Engineer: The target is a MoaD/ThiS family protein from a Deltaproteobacteria bacterium, with this sequence: MKINVTFRGIAHLYKVMNKKWTIDVEIAGNTVRDVINALISKYGSVVRQSLLDTEGDIDMELRVVYNERTFLEYGDRMDAPLNDGDKLWFMAVG
The starting binder is a 64-residue minibinder: MKVAIVLVSEKGNKYIEKNVKSLEEAKEKAKELAKELYGVENAEVDVQPEFPDNGPYIYVEIDD

Predicted complex (target, then binder):
């Protein structure tokens, strides 16, 4: 399936993604974890370092927005289910 | 309106609140701050509109 992903406020990812905020990600699975794993496989450890804490969970300082309307609840984010054509935002907030 | 301007840097983000009349003014302010604080001309700017009661955020890439 294809997921549309946007990163906001994450300089290291902007750099490695050729100064693009938004990309399409092809995954074989159906979760946010599968998107992150595909990104790590494609772009390397900078994705892990930018998005994940030492426990392998999405960094607490990031907000994750599903389909432009829903903040994913802390603790449920990695295993959140996705459908083909869904949108994810990963945003650094102050 | 109140906006949060985020100066996005590999050395760490800087967060600045401004009162502006429009999102266009906010983008201009963000570019001015990038120039004043980092010496960056014509920085790329992304707008996250207000949603869902969070924002608006103006992300300006420092590319440092």
């Amino acid at each position: 399936m294809k997921i549309n992903v946007t990163f906001r406020g994450i300089a290291h990812l902007y750099k490695v993604m050729n100064k693009k905020w938004t990309i399409d990600v092809e995954i074989a699975g159906n979760t946010v974890r599968d998107v992150i794993n595909a990104l790590i496989s494609k772009y390397g450890s900078v994705v892990r370092q930018s998005l994940l804490d030492t426990e392998g969970d999405i960094d607490m300082e990031l907000r994750v927005v599903y389909n432009e309307r829903t903040f994913l609840e802390y603790g449920d984010r990695m295993d959140a289910p996705l459908n083909d054509g869904d949108k994810l935002w990963f945003m650094a907030v102050g | 309106m109140k906006v949060a301007i985020v100066l996005v840097s590999e050395k760490g983000n800087k967060y600045i609140e401004k009162n502006v009349k429009s999102l266009e003014e906010a983008k201009e302010k963000a570019k001015e701050l990038a120039k004043e604080l980092y010496g960056v001309e014509n920085a790329e700017v992304d707008v996250q509109p207000e949603f869902p009661d969070n924002g608006p955020y103006i992300y300006v890439e420092i590319d440092d």
All structures and outcomes here are computed, not measured: each change is judged by how a structure prediction model rates the interface. Trial 1 combines p.Glu10Leu, p.Tyr15Phe and p.Pro52Gly. In the binder, loop residue Glu10 lies on target Ala11 and His12 and pairs with Lys15's charge. Strand residue Tyr15 covers Val93 and Gly94, and loop residue Pro52 touches Phe71. How does the trio fare?

Analyst: It comes out ahead in the prediction and becomes the working design. Leu10 keeps Ala11 and His12 but gives up the salt bridge, Phe15 keeps both its contacts, and Gly52 has no steady side-chain contact. Perhaps a nonpolar residue suits Ala11 better than a charged one, but the three changes can't be separated.

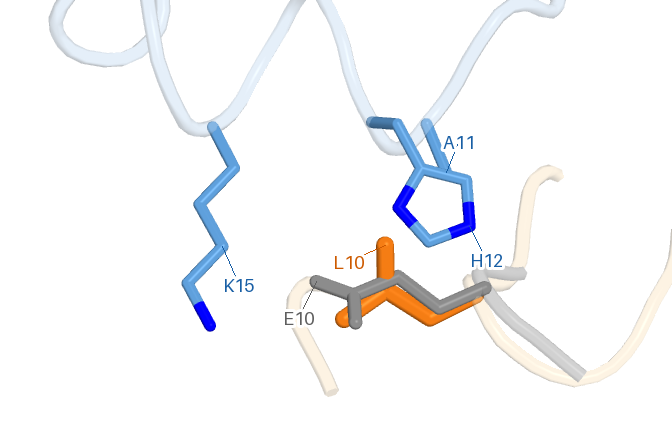
Close-up of p.Glu10Leu with target residues Ala11, His12 and Lys15; the old side chain is gray, the new one orange and the target blue. These views use one predicted model apiece and draw its polar contacts as dashes; only those that persist from model to model count as bonds in the text.

Engineer: Trial 2 pairs p.Phe15Tyr, which restores the original residue, with p.Tyr59Phe. Tyr59, on a strand, packs against Arg8 and Gly9 and hydrogen-bonds to the backbone of Ala92.

Analyst: The prediction barely moves, so the working design stays. Tyr15 makes the same contacts as Phe15. Phe59 loses the hydrogen bond but still covers Arg8 and Gly9, and adds Val93. Retained aromatic packing may offset the lost bond.

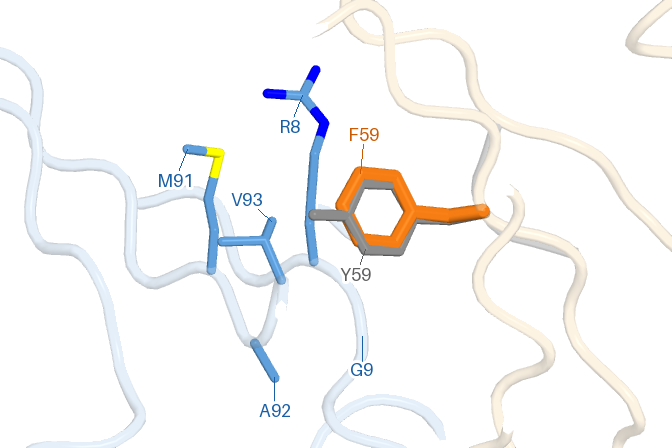
Close-up of p.Tyr59Phe with target residues Arg8, Gly9, Met91, Ala92 and Val93.

Engineer: Trial 3 is p.Asn13Met with p.Glu61Leu. Asn13, in a loop, hydrogen-bonds to Gly9's backbone. Glu61, on a strand, packs on Tyr14 and Trp21 and hydrogen-bonds to Trp21.

Analyst: A large predicted loss; neither change is kept. The model no longer places the binder reliably, so there are no new contacts to interpret. Both replacements swap a polar side chain for one that can't make the old hydrogen bond, which may be the problem.

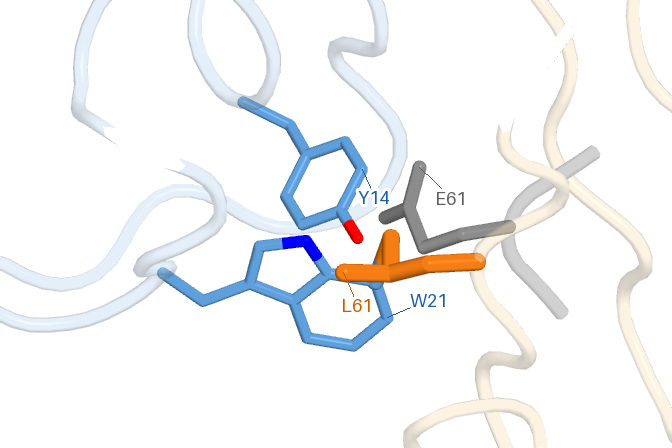
Close-up of p.Glu61Leu with target residues Tyr14 and Trp21.

Engineer: Trial 4 makes three changes: p.Gln48Trp, p.Phe51Ile and p.Asp63Ser. Gln48, on a strand, touches Arg8, Trp89 and Met91 and hydrogen-bonds to Arg8. Phe51, in a loop, reaches Val65, Glu68, Arg69 and Phe71. Asp63, in a loop near the end, forms a salt bridge with Lys19.

Analyst: The set is expected to hurt, and the working design stands. Trp48 keeps its neighbours and adds Thr6, but Ile51 loses Glu68 and Arg69 while gaining Trp89, and Ser63 has no steady contact. The missing charge pair with Lys19 is one likely cost, and the smaller residue at 51 another.

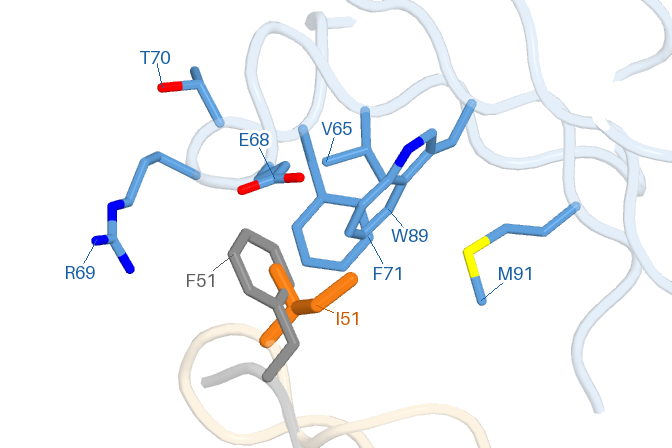
Close-up of p.Phe51Ile with target residues Val65, Glu68, Arg69, Thr70, Phe71, Trp89 and Met91.

Engineer: Trial 5 brings p.Val45Glu, p.Asp46Gln and p.Tyr57Ser, all on strands. Val45 only grazes Trp21. Asp46 forms a salt bridge with Arg8 and packs on Trp21, while Tyr57 lies against Val93.

Analyst: This one falls behind in the prediction and is dropped. Gln46 still touches Arg8 and Trp21 and hydrogen-bonds to Phe7's backbone, but it has no charge to offer Arg8. Ser57 makes no steady contact, probably because it is too small. Glu45 grazes Trp21 much as Val45 did.

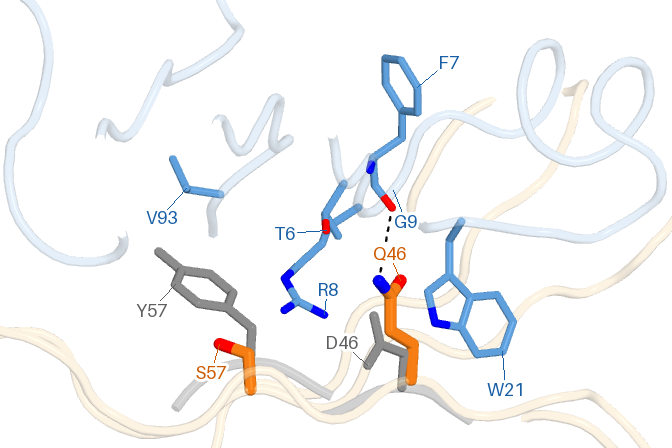
Close-up of p.Asp46Gln and p.Tyr57Ser with target residues Thr6, Phe7, Arg8, Gly9, Trp21 and Val93.

Engineer: Trial 6 tests p.Glu44Asp and p.Gln48Val. Glu44 is a loop residue resting on Trp21; Gln48 has the Arg8, Trp89 and Met91 contacts described earlier.

Analyst: A large predicted gain, and both changes join the working design. Asp44 stays on Trp21 and adds a hydrogen bond to Tyr14. Val48 keeps Arg8 and Trp89 without the hydrogen bond, while neighbouring Phe51 now reaches Thr70, Trp89 and Met91. A compact nonpolar residue at 48 may suit Trp89, though the pair shares the credit.

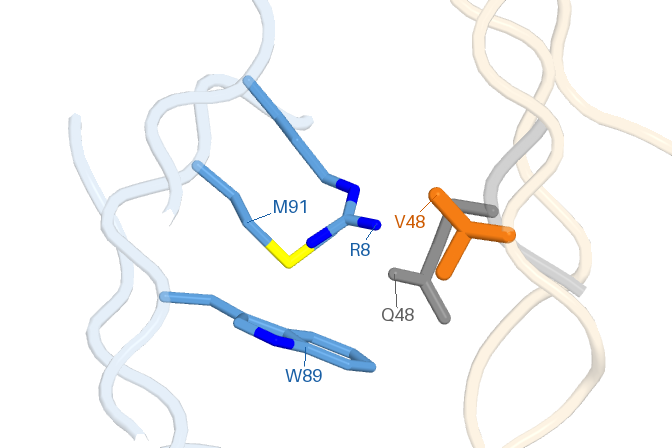
Close-up of p.Gln48Val with target residues Arg8, Trp89 and Met91.

Engineer: Trial 7 joins p.Leu10Lys to p.Tyr59Phe. Leu10 covers Ala11 and His12. Tyr59 now touches Arg8, Gly9, Met91 and Ala92, still bonded to Ala92's backbone.

Analyst: The pair is expected to hurt badly, and the working design is unchanged. No trustworthy placement comes back, so contacts can't explain it. Lys10 would put a positive charge near the target's Lys15, a plausible source of repulsion; Phe59 came through trial 2 without a clear loss, but in a different background.

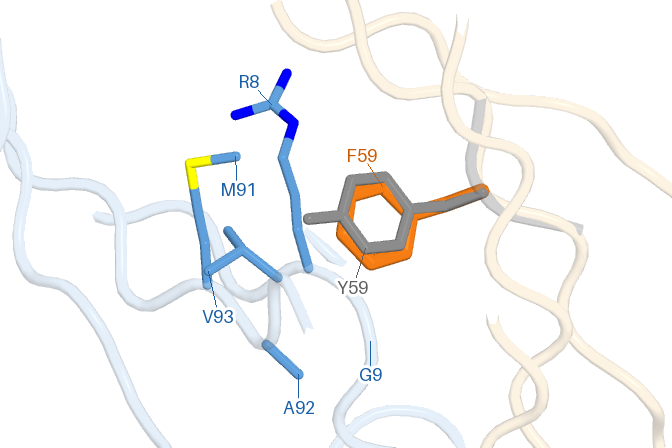
Close-up of p.Tyr59Phe, laid onto the earlier design's pose, with target residues Arg8, Gly9, Met91, Ala92 and Val93.

Engineer: Trial 8 is p.Leu10Phe plus p.Glu61Lys. Leu10 sits on Ala11 and His12, and Glu61 on Tyr14 and Trp21.

Analyst: It comes out behind in the prediction, so neither is carried forward. Phe10 keeps its contacts and adds Lys15, and Lys61 holds on to Tyr14 and Trp21. What disappears is Asp44's hydrogen bond to Tyr14; the reversed charge at 61 may disturb that corner.

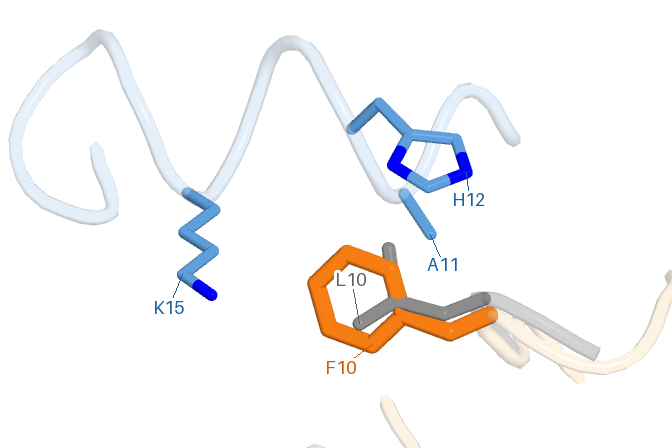
Close-up of p.Leu10Phe with target residues Ala11, His12 and Lys15.

Engineer: Trial 9 puts p.Tyr59Gln beside p.Glu61Phe. The old residues are the same Tyr59, on Arg8, Gly9, Met91 and Ala92, and Glu61, on Tyr14 and Trp21.

Analyst: A steep predicted loss; the working design remains. Gln59 touches only Arg8 and hydrogen-bonds to Gly9's backbone instead of Ala92's. Phe61 keeps its two neighbours, but Phe15 loses Val93 and Gly94. Losing Tyr59's broad aromatic surface is a reasonable suspect.

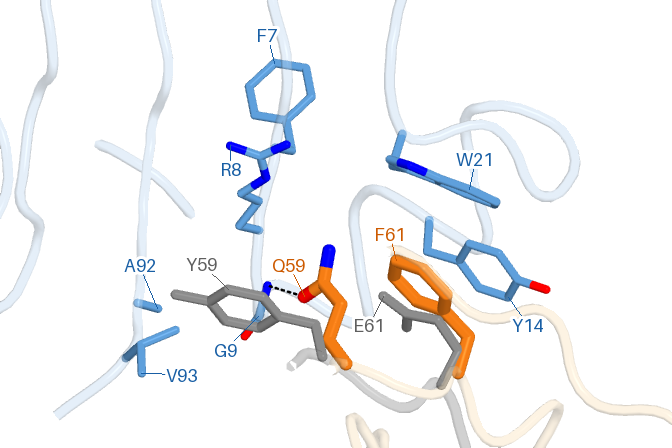
Close-up of p.Tyr59Gln and p.Glu61Phe with target residues Phe7, Arg8, Gly9, Tyr14, Trp21, Ala92 and Val93.

Engineer: Trial 10 has p.Asp46Glu and p.Glu61Lys. Asp46 pairs with Arg8 and packs on Trp21; Glu61 is on Tyr14 and Trp21.

Analyst: The prediction drops, and the working design holds. Glu46 keeps the salt bridge and Trp21, and Lys61 even gains a hydrogen bond to Tyr14. But Asp44 loses both Tyr14 and Trp21, so Lys61 again coincides with trouble there, perhaps through its charge.

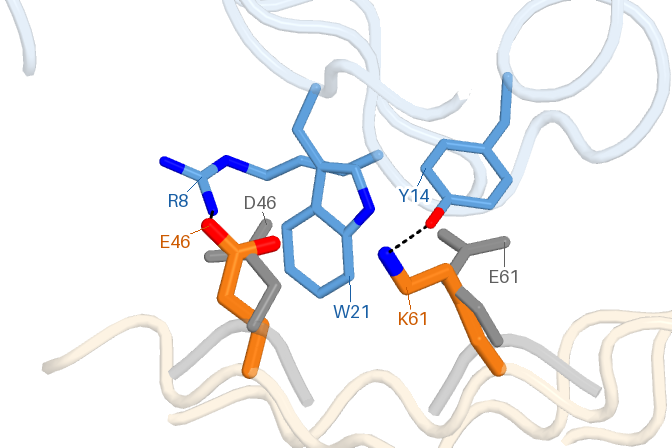
Close-up of p.Glu61Lys and p.Asp46Glu with target residues Arg8, Tyr14 and Trp21.

Engineer: Trial 11 takes p.Phe51Met and p.Tyr57His. Phe51 spans Val65, Glu68, Thr70, Phe71, Trp89 and Met91, while Tyr57 touches Met91 and Val93.

Analyst: Another large loss is predicted, and both are rejected. Met51 keeps only Phe71, Trp89 and Met91. His57 keeps Val93 and hydrogen-bonds to Gly94's backbone, but leaves Met91. Met lacks Phe's aromatic ring and His is more polar than Tyr, so both may fit this greasy patch less well.

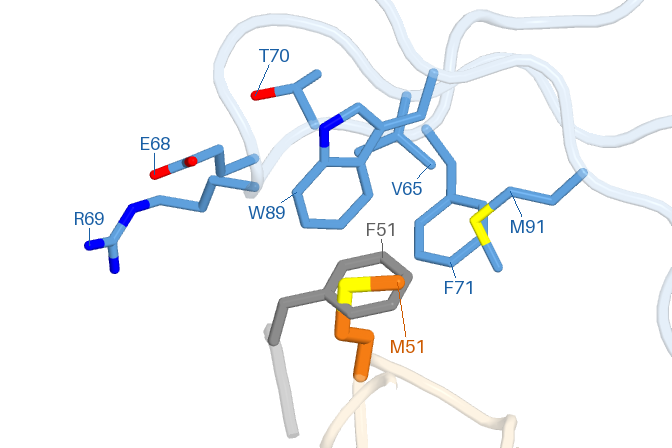
Close-up of p.Phe51Met with target residues Val65, Glu68, Arg69, Thr70, Phe71, Trp89 and Met91.

Engineer: Trial 12 sets p.Val45Ala with p.Tyr59Trp. Val45 merely brushes Trp21; Tyr59 has its packing on Arg8, Gly9, Met91 and Ala92 and its bond to Ala92's backbone.

Analyst: The pair lands far behind in the prediction, and the working design continues. The binder's position is too uncertain to read contacts from. Trp59 is aromatic but bulkier than Tyr, so size may be the difficulty.

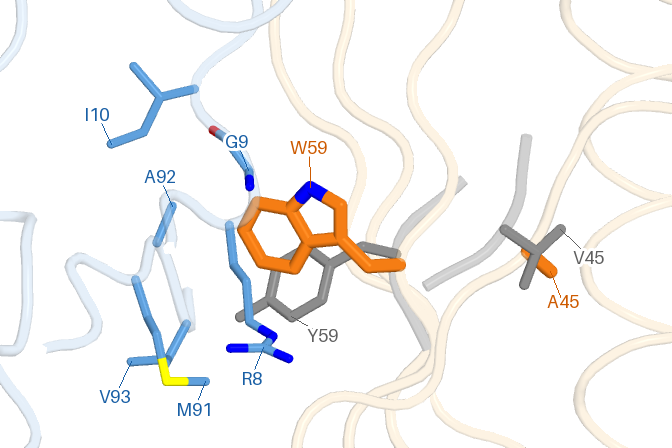
Close-up of p.Tyr59Trp and p.Val45Ala, laid onto the earlier design's pose, with target residues Arg8, Gly9, Ile10, Met91, Ala92 and Val93.

Engineer: Trial 13 changes p.Val8Tyr, p.Asp44Tyr and p.Phe51Asn. Strand residue Val8 packs on Gly9 and Ala11, Asp44 hydrogen-bonds to Tyr14 and touches Trp21, and Phe51 has its wide set of contacts from Val65 to Met91.

Analyst: Expected to hurt severely; none is kept. The modelled interface can't be trusted enough to describe. Small, polar Asn51 is a poor match for Phe51's largely nonpolar surroundings, though the two bulky tyrosines could contribute equally.

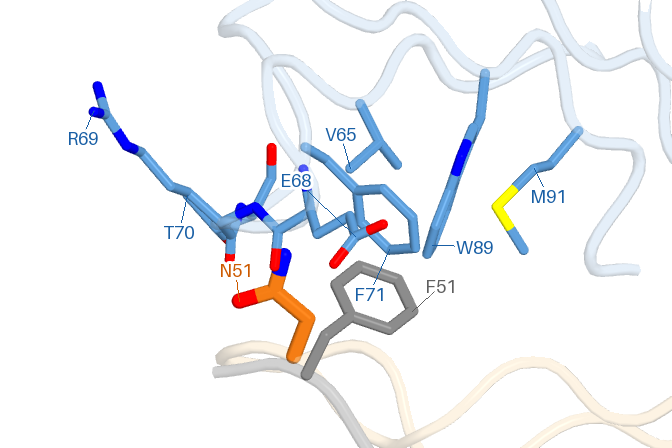
Close-up of p.Phe51Asn, laid onto the earlier design's pose, with target residues Val65, Glu68, Arg69, Thr70, Phe71, Trp89 and Met91.

Engineer: Trial 14 is p.Asn13Gly and p.Tyr57Asn. Asn13 holds Gly9's backbone through a hydrogen bond, and Tyr57 covers Met91 and Val93.

Analyst: The predicted loss is large, and the working design stays put. With no dependable placement, only the chemistry is left to reason from: Gly13 has no side chain to make that bond, and Asn57 is smaller and more polar than Tyr.

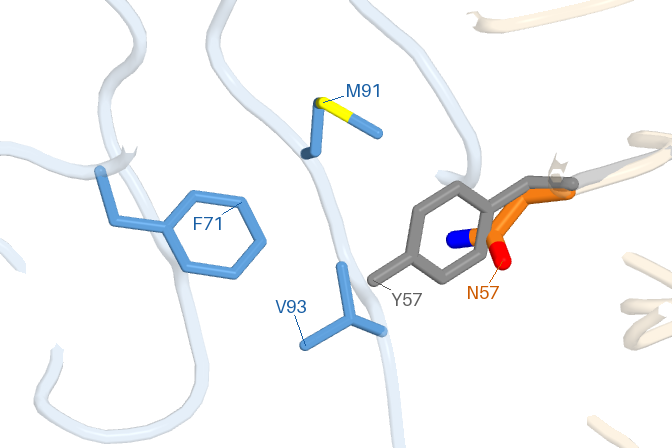
Close-up of p.Tyr57Asn, laid onto the earlier design's pose, with target residues Phe71, Met91 and Val93.

Engineer: Trial 15 swaps two acids for their amides, p.Asp44Asn and p.Glu61Gln. Asp44 hydrogen-bonds to Tyr14 and packs on Trp21; Glu61 packs on both.

Analyst: A predicted gain, so both enter the working design. Asn44 keeps the bond and the packing, while Gln61 keeps Tyr14 but leaves Trp21. The contacts don't show an improvement; removing negative charge beside two aromatic residues may help.

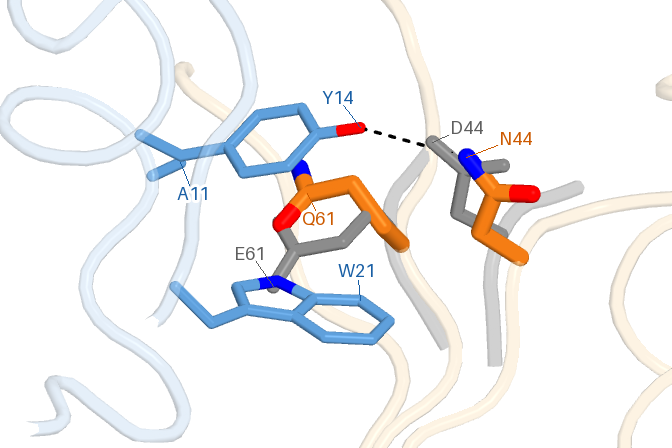
Close-up of p.Glu61Gln and p.Asp44Asn with target residues Ala11, Tyr14 and Trp21.

Engineer: Trial 16 applies p.Phe15Ser, p.Asn44Ile and p.Asp46Gln. Phe15 covers Ala92, Val93 and Gly94; Asn44 bonds to Tyr14 and sits on Trp21; Asp46 has its Arg8 salt bridge and Trp21.

Analyst: It falls far behind in the prediction and goes no further. Ser15 reaches only Gly94, Ile44 loses the bond to Tyr14, and Gln46 hydrogen-bonds to Arg8 without a charge pair. Each replacement gives something up, so the blame can't be divided.

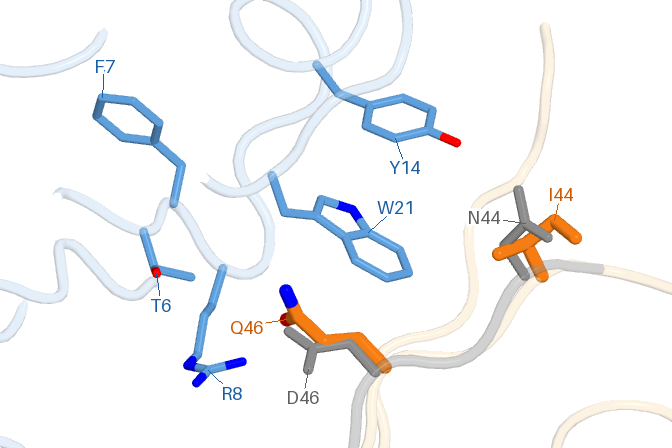
Close-up of p.Asp46Gln and p.Asn44Ile with target residues Thr6, Phe7, Arg8, Tyr14 and Trp21.

Engineer: Trial 17 couples p.Asp46Thr with p.Phe51Ile. Asp46 pairs with Arg8 and packs on Trp21; Phe51 spans Val65, Glu68, Thr70, Phe71, Trp89 and Met91.

Analyst: A large predicted loss, leaving the working design as it was. Thr46 keeps Trp21 but not Arg8, having no charge to pair with it. Ile51 is left with Arg69, Phe71 and Trp89, and the salt bridge from Asp63 to Lys19 also vanishes.

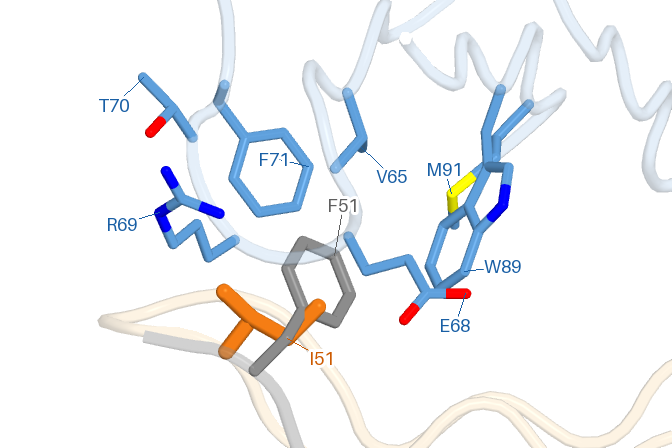
Close-up of p.Phe51Ile with target residues Val65, Glu68, Arg69, Thr70, Phe71, Trp89 and Met91.

Engineer: Which design is best overall, then?

Analyst: The one from trial 15, predicted to be far better than the start. It carries Leu10, Phe15, Asn44, Val48, Gly52 and Gln61: MKVAIVLVSLKGNKFIEKNVKSLEEAKEKAKELAKELYGVENANVDVVPEFGDNGPYIYVQIDD

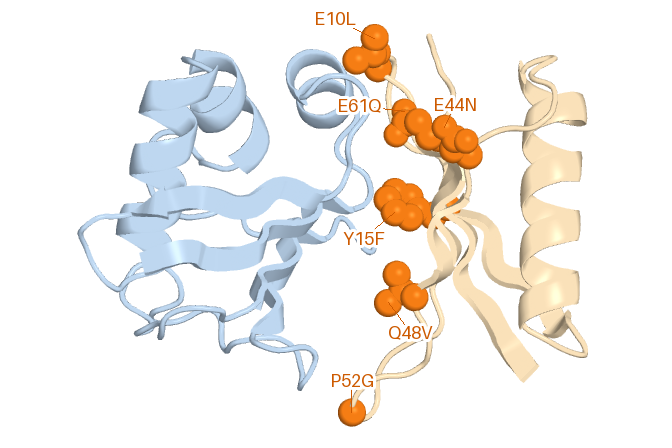
The whole final complex, with the target pale blue, the binder pale orange and the side chains that differ from the start as orange spheres.

Engineer: What does this target want from a binder?

Analyst: Every trial combined changes, so these are leanings of the predictions, not isolated effects.

They favor large, mostly nonpolar side chains against the target's Phe71, Trp89, Met91 and Val93. Phe51 and Tyr57 fill that role, and every replacement tried at either sits in a losing set. Tyr59 belongs here too: Gln and Trp come with large losses, while Phe gives one neutral result and one poor one. At 15, Phe and Tyr look interchangeable, but Ser appears only in a losing set. Val48 arrives with a large gain; Trp there does not.

Charge matters at Arg8 and Lys19. Keep an acid at 46, where Asp is the safest choice, and Asp at 63. Near Tyr14 and Trp21, favor neutral polar residues: Asn44 and Gln61. Avoid Lys, Leu or Phe at 61, and Ile or Tyr at 44.

Near Gly9 and Ala11, keep Val8, Leu10 and Asn13, whose side chain bonds to Gly9's backbone. Avoid Lys at 10; Phe is doubtful. Gly52 fits the best design, where its backbone hydrogen-bonds with Arg69's. Position 45 hardly touches the target, and its trials settle nothing.